Mutating a minibinder against an RNase H type-1 domain-containing protein

The target is an RNase H type-1 domain-containing protein from Dendrobium catenatum.

Target sequence: MPPFFKLNTDGSVDISFAGFWGIIHDNFGQVIVDYAGPLSPCKILFSELMGLIKSLYICNNRGFIDIEIEVDSLLLIQIIKNVDVFYTQFFYIIRKIRMALSTLNYTIKHIFREGNTCADCMAKLGSRLEEDMEFGIDNLPHILKGLVNLDKIGLPYIRSG

Starting binder sequence: MSDRTQERIKELIQEMQDEIAALERRVRQGAPNAPELRREIMALKEFVAFAEGILRKDEEARQ

The two are predicted to dock like this:
Amino acid sequence: MPPFFKLNTDGSVDISFAGFWGIIHDNFGQVIVDYAGPLSPCKILFSELMGLIKSLYICNNRGFIDIEIEVDSLLLIQIIKNVDVFYTQFFYIIRKIRMALSTLNYTIKHIFREGNTCADCMAKLGSRLEEDMEFGIDNLPHILKGLVNLDKIGLPYIRSG
Amino acid sequence: MSDRTQERIKELIQEMQDEIAALERRVRQGAPNAPELRREIMALKEFVAFAEGILRKDEEARQ
């Protein structure tokens, strides 16, 4: 089986902060890279688009070609799958996303993250940074135990190990 | 990273530690959902350790 990577990404916006985060793990559930960063105050859709494009650049730079993309935004999925959907204010970033996707074998699906403690914590961290940061598994052994279940929490059933 | 970003991460850590303490009080007081609260406490403690690691790694890089 060729290696597949799972990409989980999202944006966040509140009164004072905006940011994005992402996690990429292999088909064995191991986190390969974990990252987050700030955004200028913006609409939630823009934050979601920024999270996705930054994630796709990481995938391209690392040679991750076969990717399952998971997002908590049905509107983002509609934008990606339907080229006739037009958002004048986001034209440029949508074009960049489509260019990045054209080099990949990808699928994209909606997942539900409401009430997920790990997702909430990543969102809070990202919006408080001053620049993008990648965290990597080599430097964060405790994070693997605490955050390794992000994808599993989004599933209807949790597996041991 | 800047001193301001370090301060923001420290503030976030304190917010999470305050939430942990509040959840721990509910467990001690006999909350009927104590197993769920303990799982949330564990997840928050792991994220605090993660955030503290970010600060530690930044301090080492500054030398």

All structures and effects on binding described here are computed predictions, with no experimental measurement behind them.

Trial 1 applies S2H and F47I to the starting binder, which serves as the template. Ser2, in a loop, hydrogen bonds to target Glu130, while Phe47 on helix 2 rests against target Cys121, Met122 and Leu125. The variant underperforms the template by a wide margin in silico and cannot be placed reliably on the target. A smaller, branched isoleucine may cover the hydrophobic patch poorly, though the loss of Ser2 could also matter.

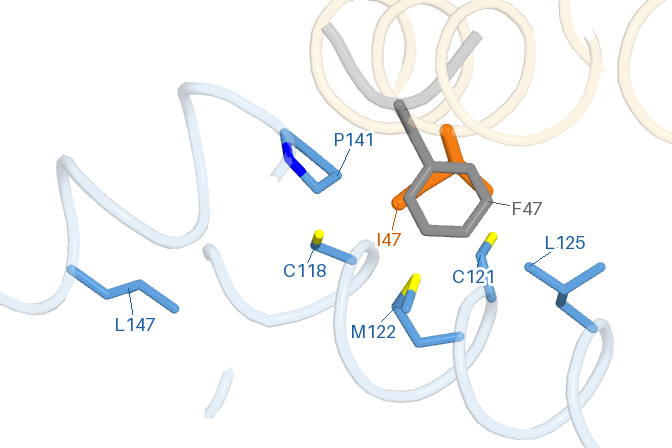
F47I near target Cys121, Met122 and Leu125, with the old side chain in gray, the new one in orange and target residues in blue. The close-ups each come from a single predicted structure, whose polar contacts are dashed; a bond that most other predictions lack is treated as absent in the text.

Trial 2 makes E46D, E52Q and K57R on helix 2. Glu46 grazes target His142 and Ile143, Lys57 brushes target Asn139, and Glu52 has no consistent partner. In silico, this design outperforms the template and replaces it. Asp46 lies against target Pro141 and His142 and hydrogen bonds to the backbone of His142 and Ile143, while Gln52 and Arg57 add no contacts. Elsewhere, binder Glu40 meets target Thr117, and binder Phe50 reaches target Asn139. A short carboxylate may suit the backbone amides at the start of a target helix, but its contribution is not isolated.

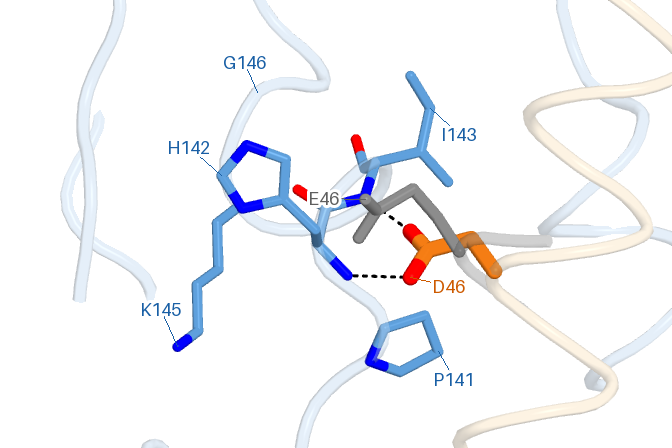
E46D beside target Pro141, His142 and Ile143.

Trial 3 combines L12M, F47Y and F50Y. Leu12 on helix 1 touches target Lys124 and Leu125, and Phe47 covers its hydrophobic patch. Phe50 on helix 2 nestles among target Met122, Leu125, Phe135, Asn139, Leu140 and Pro141. The combination underperforms badly in silico, giving no dependable complex. Burying tyrosine hydroxyls on a largely nonpolar surface is a plausible cost, and the methionine may add to it.

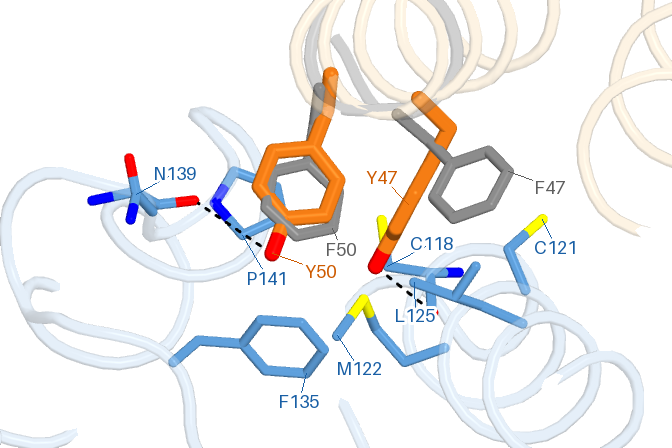
F50Y and F47Y among target Cys121, Met122, Leu125 and Phe135.

Trial 4 introduces L12R, E40Q and F50K. Leu12 and Phe50 both contact target Leu125, and Glu40 on helix 2 leans on target Thr117. The result is severe underperformance in silico, with the binder's position left uncertain. Two hydrophobic side chains have become positively charged, which probably fits poorly on a nonpolar patch bordered by target Lys124 and Arg128.

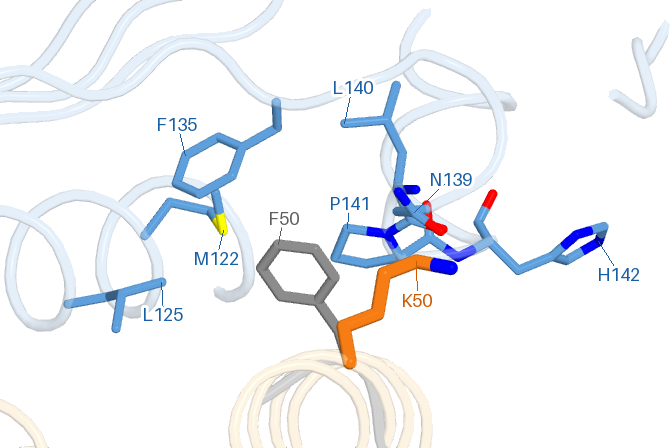
F50K, overlaid on the template's pose, with target Met122, Leu125, Phe135 and Pro141.

Trial 5 pairs L12V with D46E. Leu12 sits against target Lys124 and Leu125, and Asp46 bonds to the backbone of target His142 and Ile143. This pair underperforms the template in silico. Val12 touches target Arg128 instead, and Glu46 keeps the His142 bond but not the one to Ile143. Helix 1 gains contacts, including a salt bridge from Glu15 to target Lys124, but binder Arg8 loses target Phe17 and Phe50 loses target Leu125. The shorter valine may let the binder shift away from that leucine, although Glu46 could contribute.

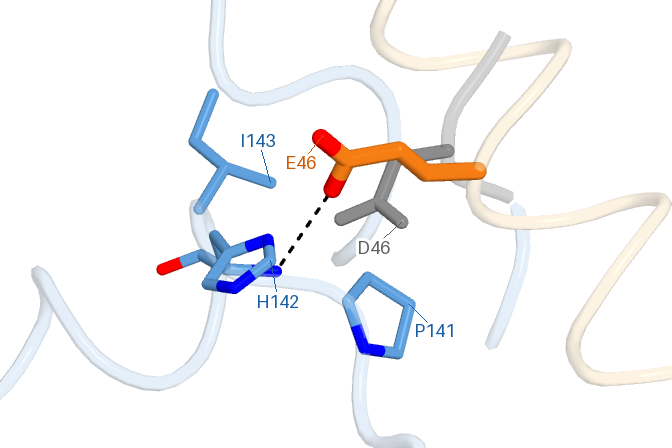
D46E next to target Pro141, His142 and Ile143.

Trial 6 tests M16Y, F47Y and F50W. Met16 on helix 1 skims target Cys121, and the two phenylalanines share target Met122 and Leu125. In silico the variant greatly underperforms, and no credible binding arrangement emerges. All three side chains grow, so crowding is a reasonable guess.

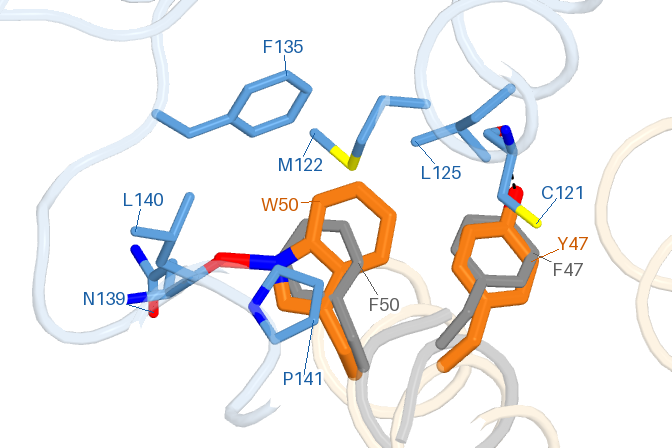
F50W and F47Y with target Cys121, Met122, Leu125 and Phe135.

Trial 7 brings in T5R, L44Y and D46W. Thr5 on helix 1 contacts target Leu129 and hydrogen bonds to target Glu130. On helix 2, Leu44 touches target Thr117 and Asp46 bonds to the target backbone. The design underperforms heavily in silico, leaving no trustworthy contacts to inspect. Larger side chains may disrupt the polar contacts at both ends of the interface.

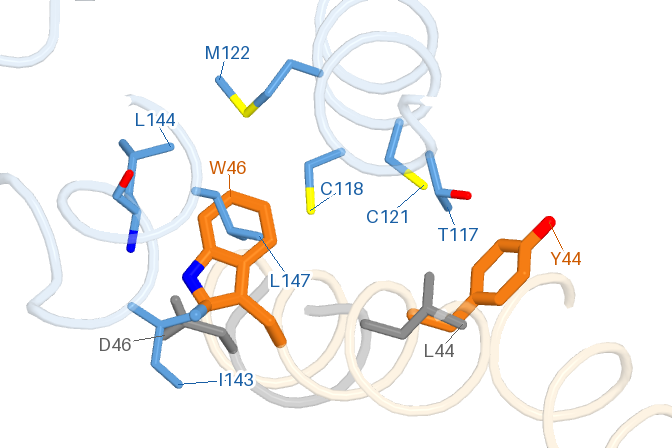
D46W and L44Y near target Thr117, Cys118, Ile143 and Leu147.

Trial 8 makes L12F and F47S, replacing two residues that contact target Leu125 from different helices. By a large margin, it underperforms in silico, and its placement is unreliable. Serine probably leaves the surface under Phe47 uncovered, and a new ring at position 12 either fails to compensate or adds strain.

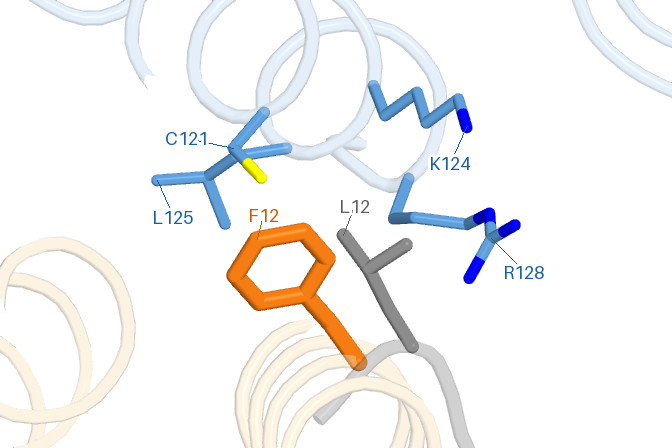
L12F beside target Cys121, Lys124, Leu125 and Arg128.

Trial 9 joins M16K with G53S. Met16 has only a glancing contact with target Cys121, and Gly53 on helix 2 has no lasting one. The variant outperforms the template in silico, and both mutations are carried forward. Lys16 settles against Cys121 and Ser53 just reaches target Asn139, while Asp46 stops packing against target His142 but still bonds to its backbone. Lysine's hydrocarbon stem may supply useful packing, and replacing glycine may steady the helix. However, Lys16 also sits near the like charge of target Lys124, so the contacts explain the gain only partly.

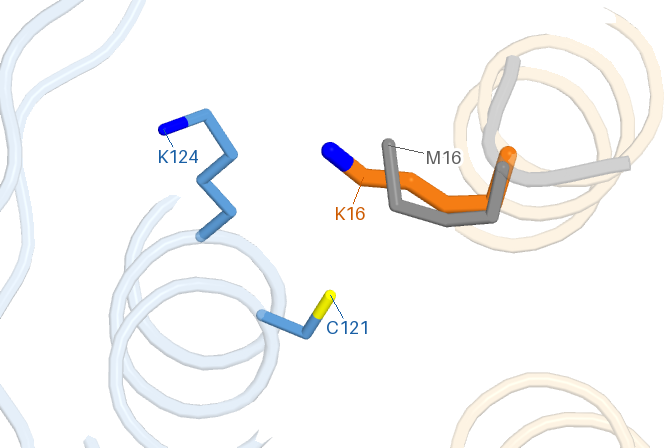
M16K with target Cys121 and Lys124.

Trial 10 applies D46E and A61R to the new template. Asp46 touches target Pro141 and bonds to target His142, whereas Ala61, late in helix 2, has no regular partner. The design matches the template in silico and is not kept. Glu46 bonds to the backbone of both target His142 and Ile143, and Arg61 stays unengaged. Either acid appears able to serve here.

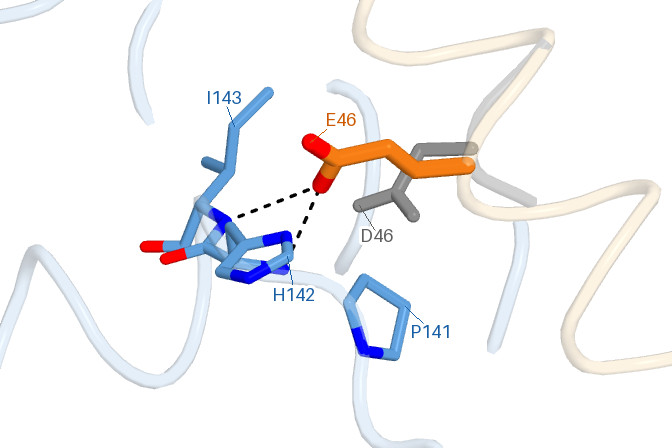
D46E alongside target Pro141, His142 and Ile143.

Trial 11 tests E15I and D46N. Glu15 on helix 1 lightly brushes target Arg128, and Asp46 holds its backbone bond. Performance in silico is about level, so the template stays. Ile15 remains peripheral, Asn46 trades the hydrogen bond for packing against target Ile143 and Leu147, and binder Glu40 loses target Thr117. Neither the charge nor the bond at position 46 seems essential, perhaps because other contacts substitute.

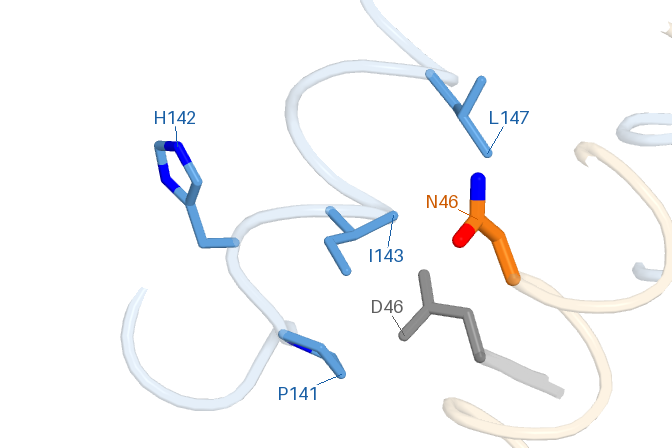
D46N among target Pro141, His142, Ile143 and Leu147.

Trial 12 combines T5W, R39K and F47L. Thr5 bonds to target Glu130, Arg39 on helix 2 has no stable contact, and Phe47 spans target Cys121, Met122 and Leu125. This set underperforms drastically in silico, with no well-defined complex. Leucine may be unable to replace a flat aromatic face, though tryptophan also removes the hydroxyl of Thr5.

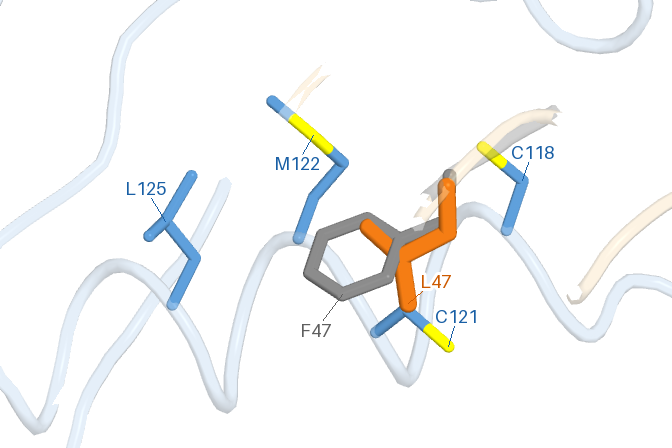
F47L, superimposed on the template's pose, with target Cys118, Cys121, Met122 and Leu125.

Trial 13 introduces I9H, K16F and F50L. Ile9 on helix 1 touches target Leu125, Lys16 touches target Cys121, and Phe50 links target Leu125 to Phe135 and the following loop. In silico, the variant underperforms sharply and cannot be positioned with confidence. A more polar residue at 9 and a smaller one at 50 could both erode the hydrophobic core, while the effect of Phe16 is unknown.

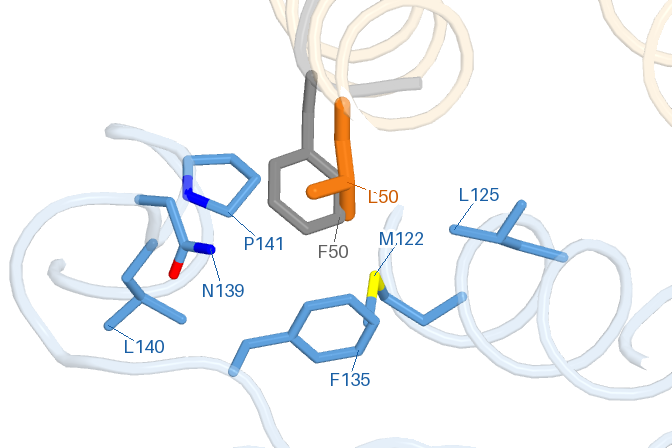
F50L near target Met122, Leu125, Phe135 and Pro141.

Trial 14 makes E40K and D46A, where the two acids contact target Thr117 and the target's Pro141 region, respectively. The resulting binder underperforms in silico. Lys40 hardly reaches Thr117, Ala46 only grazes target His142 and Ile143, and binder Phe47 loses target Met122. Weakening both outer contacts may loosen the seating of helix 2.

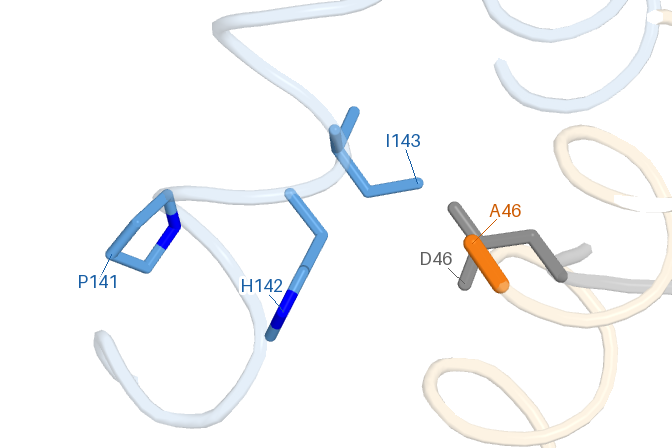
D46A beside target Pro141, His142 and Ile143.

Trial 15 pairs E15M with S53A. Glu15 and Ser53 make faint contact with target Arg128 and Asn139, respectively. The variant ties with the template in silico and is set aside. Met15 is just as marginal, Ala53 has no persistent contact, and Asp46 regains packing against target His142. This suggests that the serine hydroxyl matters little.

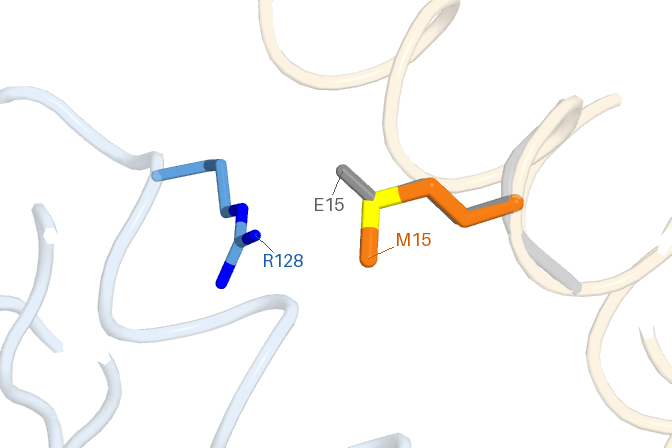
E15M next to target Arg128.

Trial 16 tests E11D, L44K and D46E. Glu11 on helix 1 has no consistent partner, Leu44 rests on target Thr117, and Asp46 bonds to target His142. There is little change in silico, and the template is retained. Asp11 stays free, Lys44 still meets Thr117, probably through its hydrocarbon stem, and Glu46 preserves the backbone bond.

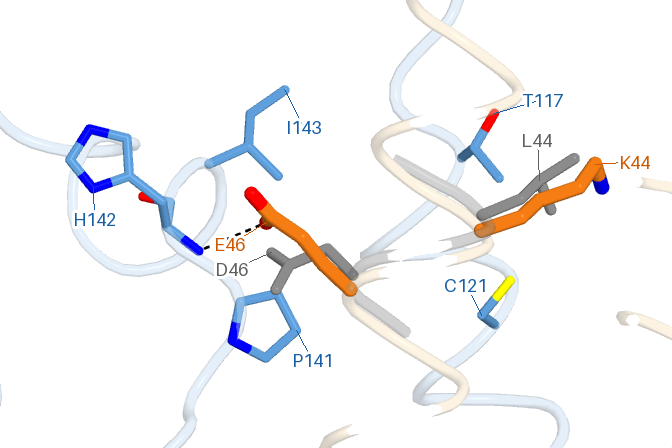
D46E and L44K with target Thr117, Pro141 and His142.

Trial 17 applies R8L and R57T. Arg8 on helix 1 lies against target Phe17 and Arg128, and Arg57 skims target Asn139. In silico the design is on a par with the template, which stands. Leu8 keeps the same partners, Thr57 has none, and Asp46 adds packing against target His142. Position 8 seems to rely more on packing than on charge.

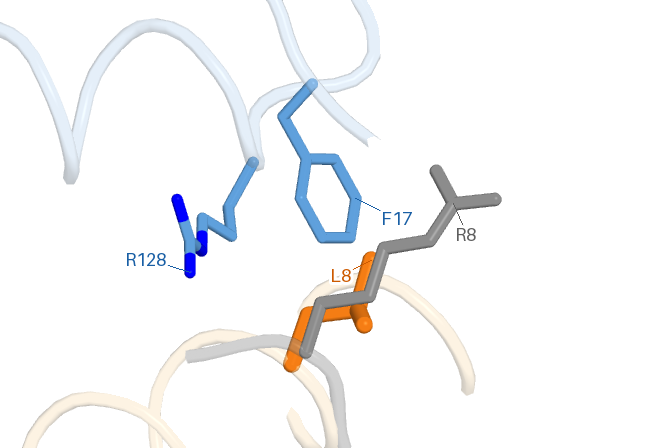
R8L near target Phe17 and Arg128.

The best design overall comes from trial 9 and carries M16K, E46D, E52Q, G53S and K57R. It far outperforms the starting binder in silico, and its interface is predicted with confidence.

Final binder sequence: MSDRTQERIKELIQEKQDEIAALERRVRQGAPNAPELRREIMALKDFVAFAQSILRRDEEARQ

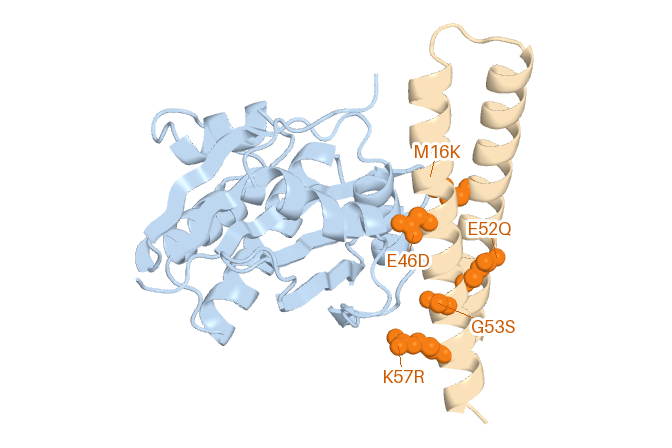
The whole final complex, with the target in pale blue, the binder in pale orange and side chains that differ from the start as orange spheres.

The predictions favor a hydrophobic core around target Cys121, Met122, Leu125 and Phe135, formed by binder Phe47 and Phe50 with support from Ile9, Leu12 and Ile54. Every variant that replaces either phenylalanine is predicted to be far worse, and every one that replaces Leu12 also falls behind, although these changes always come with other mutations.

Around that core, the predictions favor keeping the small hydroxyl residues Ser2 and Thr5 by target Glu130, and Lys16 against target Cys121, though none is tested alone. Near target Pro141 to Ile143, binder position 46 accommodates aspartate, glutamate or asparagine in the final background. Position 53 accepts serine or alanine, and positions 8, 11, 15, 44, 57 and 61 each tolerate at least one substitution. The predictions argue against shrinking, enlarging or adding polarity to the core rings, against bulky residues at position 5, and against combining lysine at 40 with alanine at 46.